Engineer: The surface in question belongs to a beta-hydroxyacyl-ACP dehydratase from unclassified Candidatus Omnitrophota, where a 65-residue minibinder covers a strand edge and neighbouring helices.

Target: MRWDLIDRFEVLKKGEYSRAKKHFTGKEDFFSEHFSGQPLVPEPLFIEMIAQTGGVLLGLGIDFKKEVILAKVAKARFFRPVAPPCHFTVEALIDEQREEGAWISGTIKLEDTPVAEATLLLVTMDSLTGGKNGRIVFNDTFLRHFDVYQVARMSEVLK

Starting binder: NPLEVYDMDFSEAIIALSPRSSLKALLELFADYYFEKARNEGDPEKRERALARFREYKRILKSLQ

Predicted starting complex, target first:
């Protein structure tokens, strides 16, 4: 499966809110026949979509000078199964922010219908460049690909 | 049969070193969840659905190796 679980960011309101879009065609490697013969979007993908949408938002607030780590899934709900092809709107809100991270509330909608929600703890850590497990996920290639700073700039102007 | 809506509390910390590796950790947790659900399920049809989810998530994990 590709690590890229977001198609684009539409809104990045620093310290507050983000919105992204994601679609699945059904031809992605992680789709396979279930016991009933119907492929479904796996629950971990919904959580990861929220984590990336909220993670970029949190990273923006610290100018991407630190790593953003998914530390906890405190709660998640999956309202109904979803089969591809499907197009999602993914939203994240910063509920409570501290120096070391933030609580994020996320929702995923298929059109206007909620299909998943989660409460996540994302933490920020100094980059461990050269460390055993340190990798920068939101690097320059990522930021250019998703046009993160331009989306953030437009989100401030359009308010 | 569609998946039932769950109110899942992952109070045990999922610690990933980066958002990219968090998907692997999440898949491990959900695979463990469905395995335990199948072990505790008395209804053969529900047990097989849980095992199917377990096997699916294990297969996805292998593809991420």
């Amino acid at each position: 499966m590709r690590w890229d679980l977001i198609d684009r960011f539409e809104v990045l309101k620093k310290g507050e809110y983000s919105r992204a879009k994601k679609h699945f065609t059904g031809k992605e490697d992680f789709f396979s026949e279930h016991f009933s013969g119907q492929p479904l979007v796996p629950e971990p993908l919904f959580i990861e979509m929220i984590a990336q949408t909220g993670g970029v938002l949190l990273g923006l607030g610290i100018d991407f000078k630190k790593e953003v780590i998914l530390a906890k899934v405190a709660k998640a709900r999956f309202f109904r199964p979803v089969a591809p092809p499907c197009h999602f709107t993914v939203e994240a809100l910063i509920d409570e922010q501290r120096e070391e991270g933030a609580w994020i509330s996320g929702t995923i909608k298929l059109e206007d219908t909620p299909v998943a929600e989660a409460t996540l703890l994302l933490v920020t850590m100094d980059s461990l460049t050269g460390g055993k497990n340190g990798r920068i996920v939101f690097n320059d290639t990522f930021l250019r690909h998703f046009d993160v700073y331009q989306v953030a700039r437009m989100s401030e102007v359009l308010k | 049969n569609p998946l039932e809506v769950y109110d899942m509390d992952f109070s045990e910390a999922i610690i990933a070193l980066s958002p990219r590796s968090s998907l692997k950790a999440l898949l491990e947790l959900f695979a463990d969840y469905y395995f335990e659900k199948a072990r505790n399920e008395g209804d053969p049809e529900k047990r097989e659905r849980a095992l199917a989810r377990f096997r699916e998530y294990k297969r996805i994990l292998k593809s991420l190796q």

Analyst: All structures and outcomes here are computed predictions, so real binding may differ. Each candidate is compared with the template, the best design so far.

Engineer: What does Y6L/F10D/L17Y/I60R do?

Analyst: The predicted effect is strongly negative. The binder has no reliable placement. Its Phe10 and Ile60 originally touch target Val73 and Phe30, so charges at these hydrophobic contacts may be responsible, though no substitution is isolated.

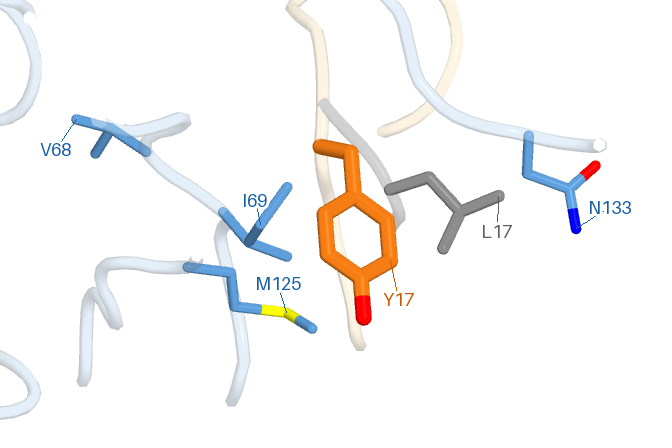
L17Y, overlaid on the earlier pose, with the old side chain gray, the new orange, and target Val68, Ile69 and Met125 blue. Here and below, any dashes link polar atoms that lie close in one sampled model; the text follows the consensus of the predictions, so the two can differ.

Engineer: And L3G/V5P/F10L/S18N?

Analyst: Essentially no change is expected, so the template stays. The pose shifts and binder Gly3 only grazes target Pro81, but Pro5 and Leu10 preserve hydrophobic contacts with target Phe79 and Val73.

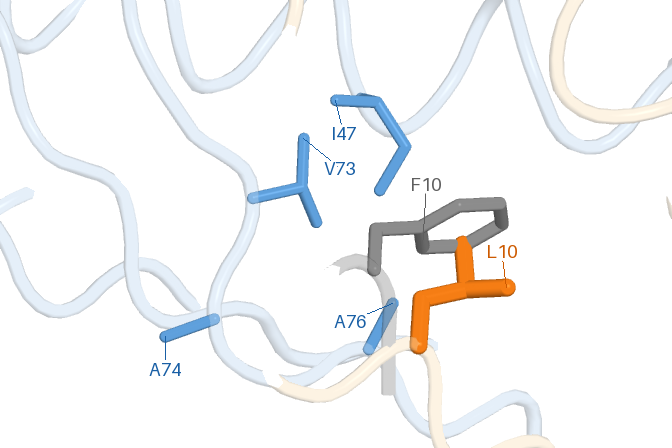
F10L beside target Ile47, Val73, Ala74 and Ala76.

Engineer: What about L17Y/F30Y/E48D?

Analyst: It is expected to hurt badly. No dependable pose emerges. In the template, binder Phe30 nestles among target Glu43, Pro44, Ile47 and Phe78, while the other two positions hardly engage, making F30Y a suspect.

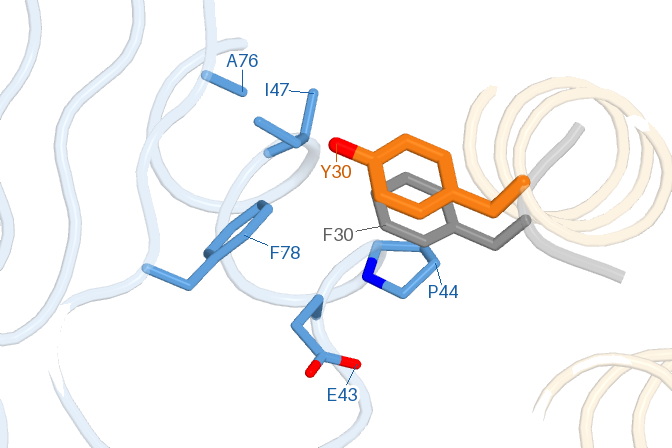
F30Y among target Glu43, Pro44, Ile47 and Phe78.

Engineer: And F30Y alone?

Analyst: The predicted effect is negative. Binder Tyr30 loses target Ile47, and Leu23 and Leu26, on the same helix, lose target Pro44. The added hydroxyl probably fits this largely hydrophobic pocket poorly.

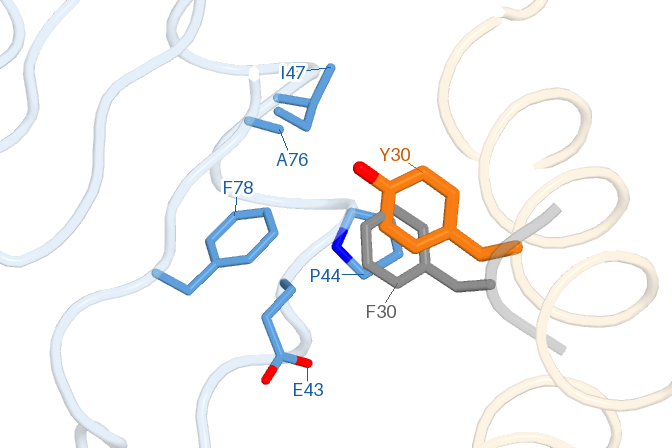
F30Y with target Pro44, Ile47, Ala76 and Phe78.

Engineer: How does Y6V fare?

Analyst: It is expected to help, and becomes the template. Either residue on the binder's strand makes a backbone hydrogen bond with target Phe78, so contacts don't explain the gain. Valine's preference for strands might.

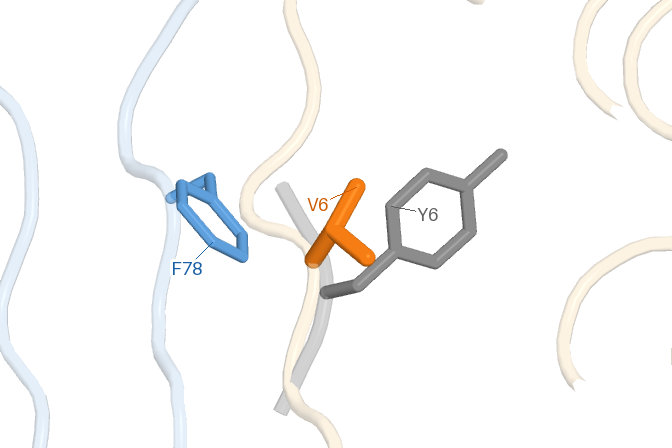
Y6V beside target Phe78.

Engineer: What of F10L/S18M/L29I/R53S?

Analyst: This one is expected to hurt. Ser53 gives up the binder's salt bridge to target Glu43, and positions 10 and 29 leave target Val73. Binder Val6 now pairs with target Ala76 instead of Phe78, suggesting a slipped strand.

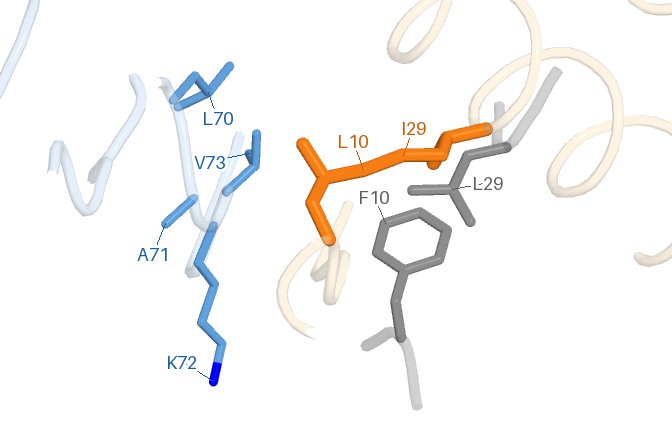
F10L/L29I near target Leu70 and Val73, with the old binder overlaid on the new pose.

Engineer: And D7T/D9Y/E12K/L27F?

Analyst: The predicted effect is positive, and all four enter the template. On the binder's first helix, Leu27 touches only target Pro44, whereas Phe27 also reaches Pro42 and Leu45. Binder Thr7 loses a salt bridge to target Arg77 but stays against it, and Tyr9 keeps the contact with target Lys75. Wider hydrophobic coverage may explain the gain, though the credit is shared.

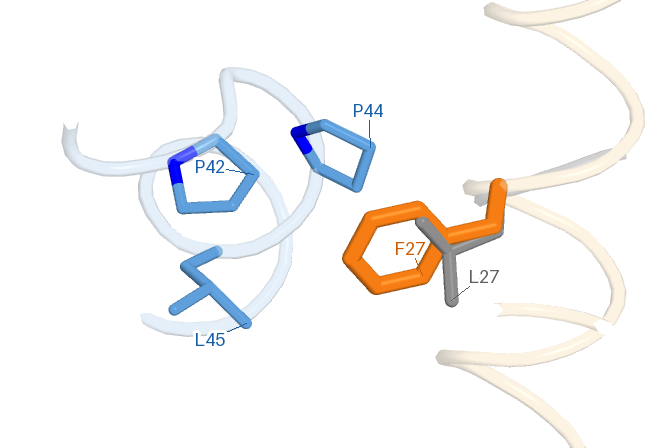
L27F against target Pro42, Pro44 and Leu45.

Engineer: What happens with L3G/S22R/F30V?

Analyst: These are expected to help, and they carry forward. Binder Arg22 replaces serine's hydrogen bond to target Glu48 with a salt bridge and reaches target Leu70. The smaller Val30 retains only target Pro44, while Gly3 brushes target Phe79. The binder's loop gains a backbone hydrogen bond from Ala16 to target Leu70. Charge pairing and reduced bulk may together improve the seating.

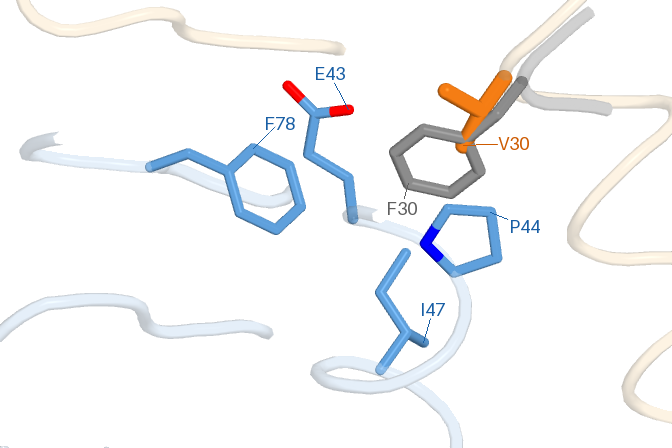
F30V among target Glu43, Pro44, Ile47 and Phe78.

Engineer: How about V6S/A13S/L23F/F27W?

Analyst: A large negative effect is predicted. Binder Phe23 adds target Leu5 and Leu45, and Ser6 and Trp27 keep the existing contacts, but the binder's Ala16 backbone bond disappears and its Leu26 leaves target Pro44. Larger rings may prop the helix away.

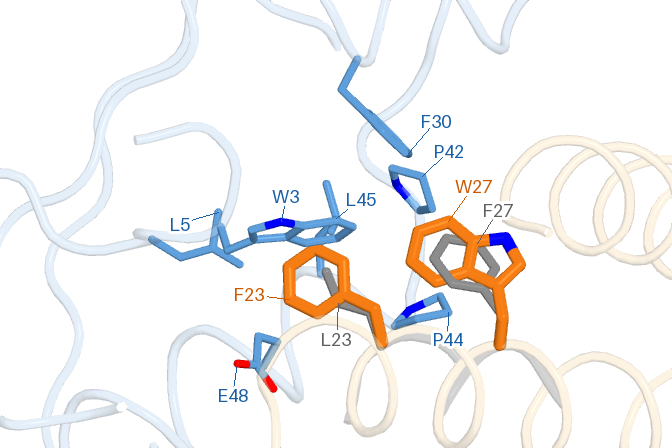
L23F/F27W near target Trp3, Leu5, Phe30 and Pro44.

Engineer: And V5P/I14V/E56T/I60L?

Analyst: The prediction is neutral, leaving the template unchanged. Binder Pro5 and Val14 preserve their predecessors' contacts. On the second helix, Thr56 loses target Phe35, while Leu60 still meets target Phe30. These mostly conservative substitutions seem tolerated together.

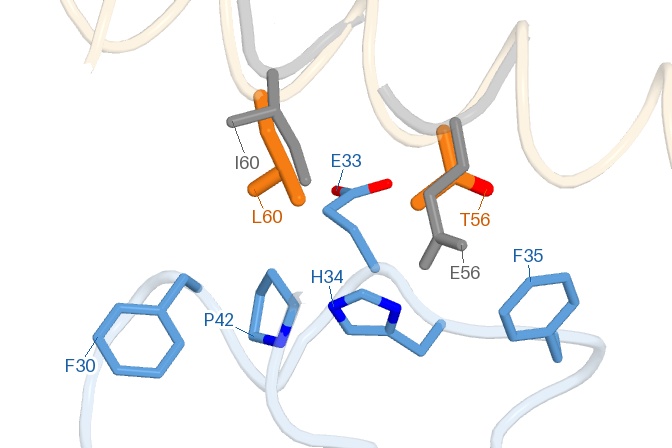
I60L/E56T beside target Phe30, Glu33, His34 and Phe35.

Engineer: What does Y9M/R22N/Y57F give?

Analyst: It is expected to hurt considerably. Binder Asn22 reduces the salt bridge with target Glu48 to a hydrogen bond. Lacking a hydroxyl, Phe57 loses both hydrogen bonds to target Glu43, and Met9 only skims target Lys75. The lost polar interactions are plausible causes.

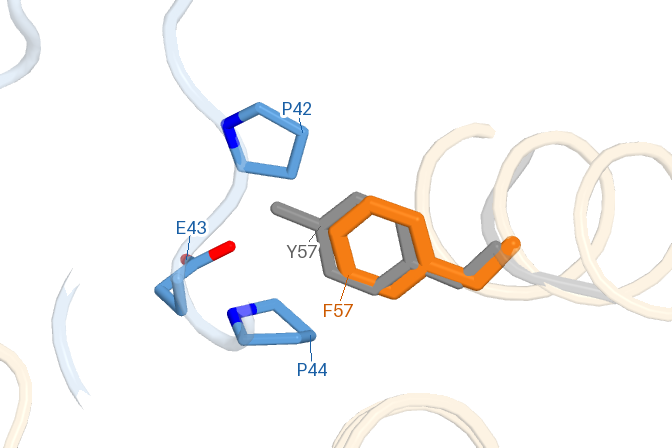
Y57F beside target Pro42, Glu43 and Pro44.

Engineer: And T7W/P19Q/R20E/R53N?

Analyst: Here the predicted effect is negative. Binder Gln19 gains a hydrogen bond to the backbone of target Trp3, and Trp7 stays on target Arg77. However, the binder's Ala16 and Leu17 lose their links to target Leu70 and Glu67, which may outweigh that gain.

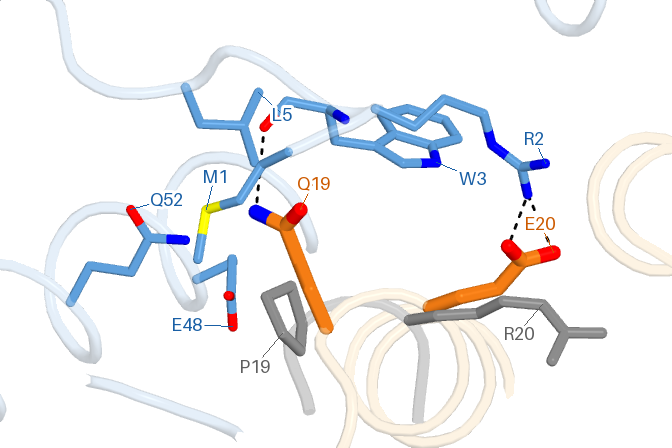
P19Q/R20E near target Arg2, Trp3 and Leu5.

Engineer: What about F27W alone?

Analyst: It is expected to hurt. Binder Trp27 keeps target Pro42 and Pro44 but trades target Phe30 for Leu45. The earlier tryptophan candidate keeps that Phe30 contact and still suffers, so ring size seems a likelier problem than this particular loss.

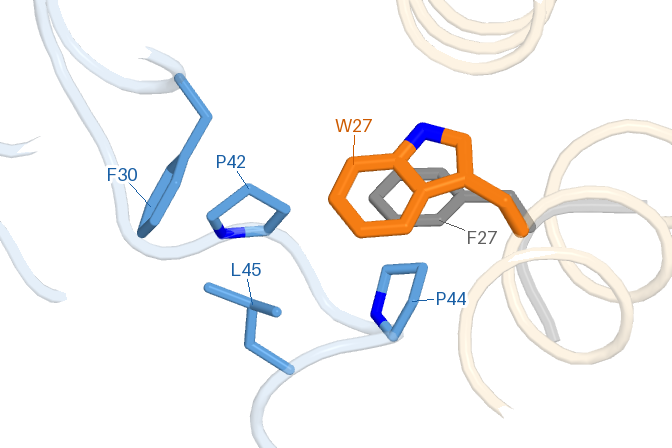
F27W against target Phe30, Pro42, Pro44 and Leu45.

Engineer: How does F10L/I14A/L26M compare?

Analyst: Its predicted effect is strongly negative. Backbone hydrogen bonds from binder positions 10, 14 and 16 to target Ala74, Ala71 and Leu70 all vanish. Ala14 scarcely reaches target Leu70, and Met26 leaves it. Hydrophobic packing there probably supports the backbone pairing.

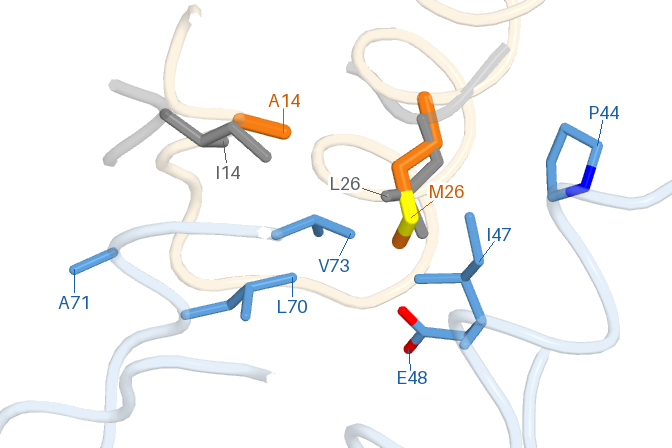
L26M/I14A near target Pro44, Ile47, Leu70 and Ala71.

Engineer: And I14T/R20E/F27M/L64Q?

Analyst: The combination is expected to hurt. Binder Thr14 keeps isoleucine's contacts, but Met27 loses target Phe30 and Pro42, and Gln64 loses target Trp3. Thinner hydrophobic coverage may be the cost.

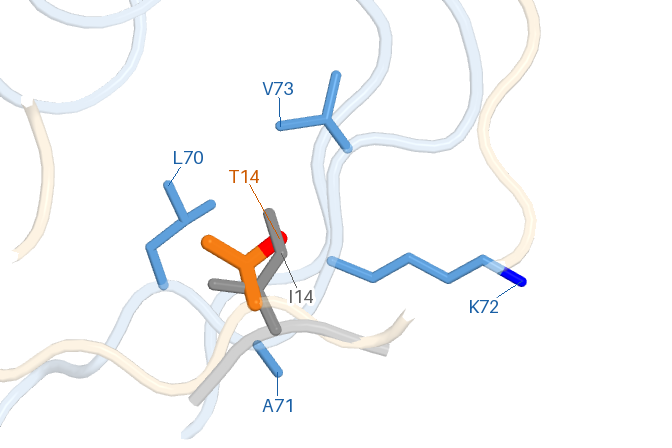
I14T beside target Leu70, Ala71, Lys72 and Val73.

Engineer: What about V5N/F10L/L17H/L29I?

Analyst: A negative effect is predicted. Binder His17 gains a hydrogen bond to target Glu67, but Asn5 loosens from target Phe79, and binder positions 10 and 16 lose their backbone bonds. Weaker pairing along the strand edge is a reasonable inference.

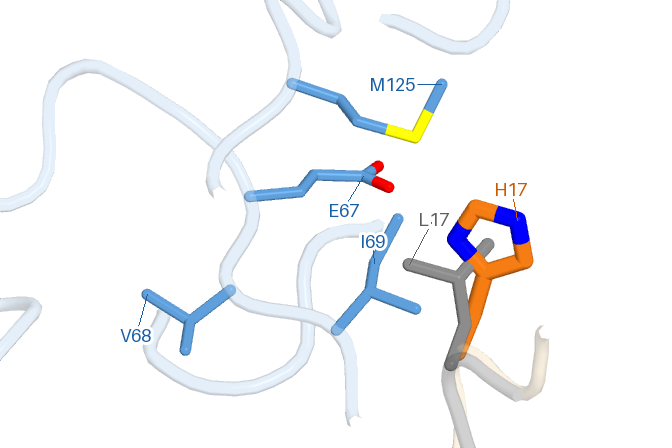
L17H beside target Glu67, Val68, Ile69 and Met125.

Engineer: Which design comes out best overall?

Analyst: The template carrying L3G/Y6V/D7T/D9Y/E12K/S22R/L27F/F30V. It is predicted to be far better than the start, with a confidently modelled interface.

Final binder: NPGEVVTMYFSKAIIALSPRSRLKALFELVADYYFEKARNEGDPEKRERALARFREYKRILKSLQ

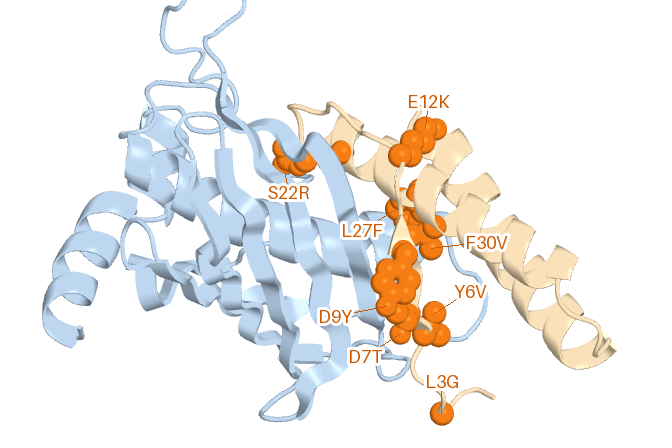
The whole final complex, with the target pale blue, the binder pale orange, and side chains that differ from the start as orange spheres.

Engineer: So what does this target want from a binder?

Analyst: The predictions favor backbone pairing from binder positions 6, 8, 10, 14 and 16 to target Phe78, Ala76, Ala74, Ala71 and Leu70. Valine suits position 6, the only gain isolated to one substitution, and a branched hydrophobic residue suits 14. Phenylalanine is the safer choice at 10, since leucine appears in one neutral candidate and several poorer ones.

On the binder's helices, they favor Leu26, Phe27 and a compact Val30 around target Pro44, with isoleucine or leucine at 60 against target Phe30. The target's acids take polar partners: binder Arg22 for Glu48, and binder Tyr34 and Tyr57 for Glu43.

They disfavor tryptophan at binder position 27 and tyrosine at 30, each expected to hurt alone. Less certainly, they argue against charges at 10 and 60, and against gaining side-chain contacts at the expense of backbone pairing.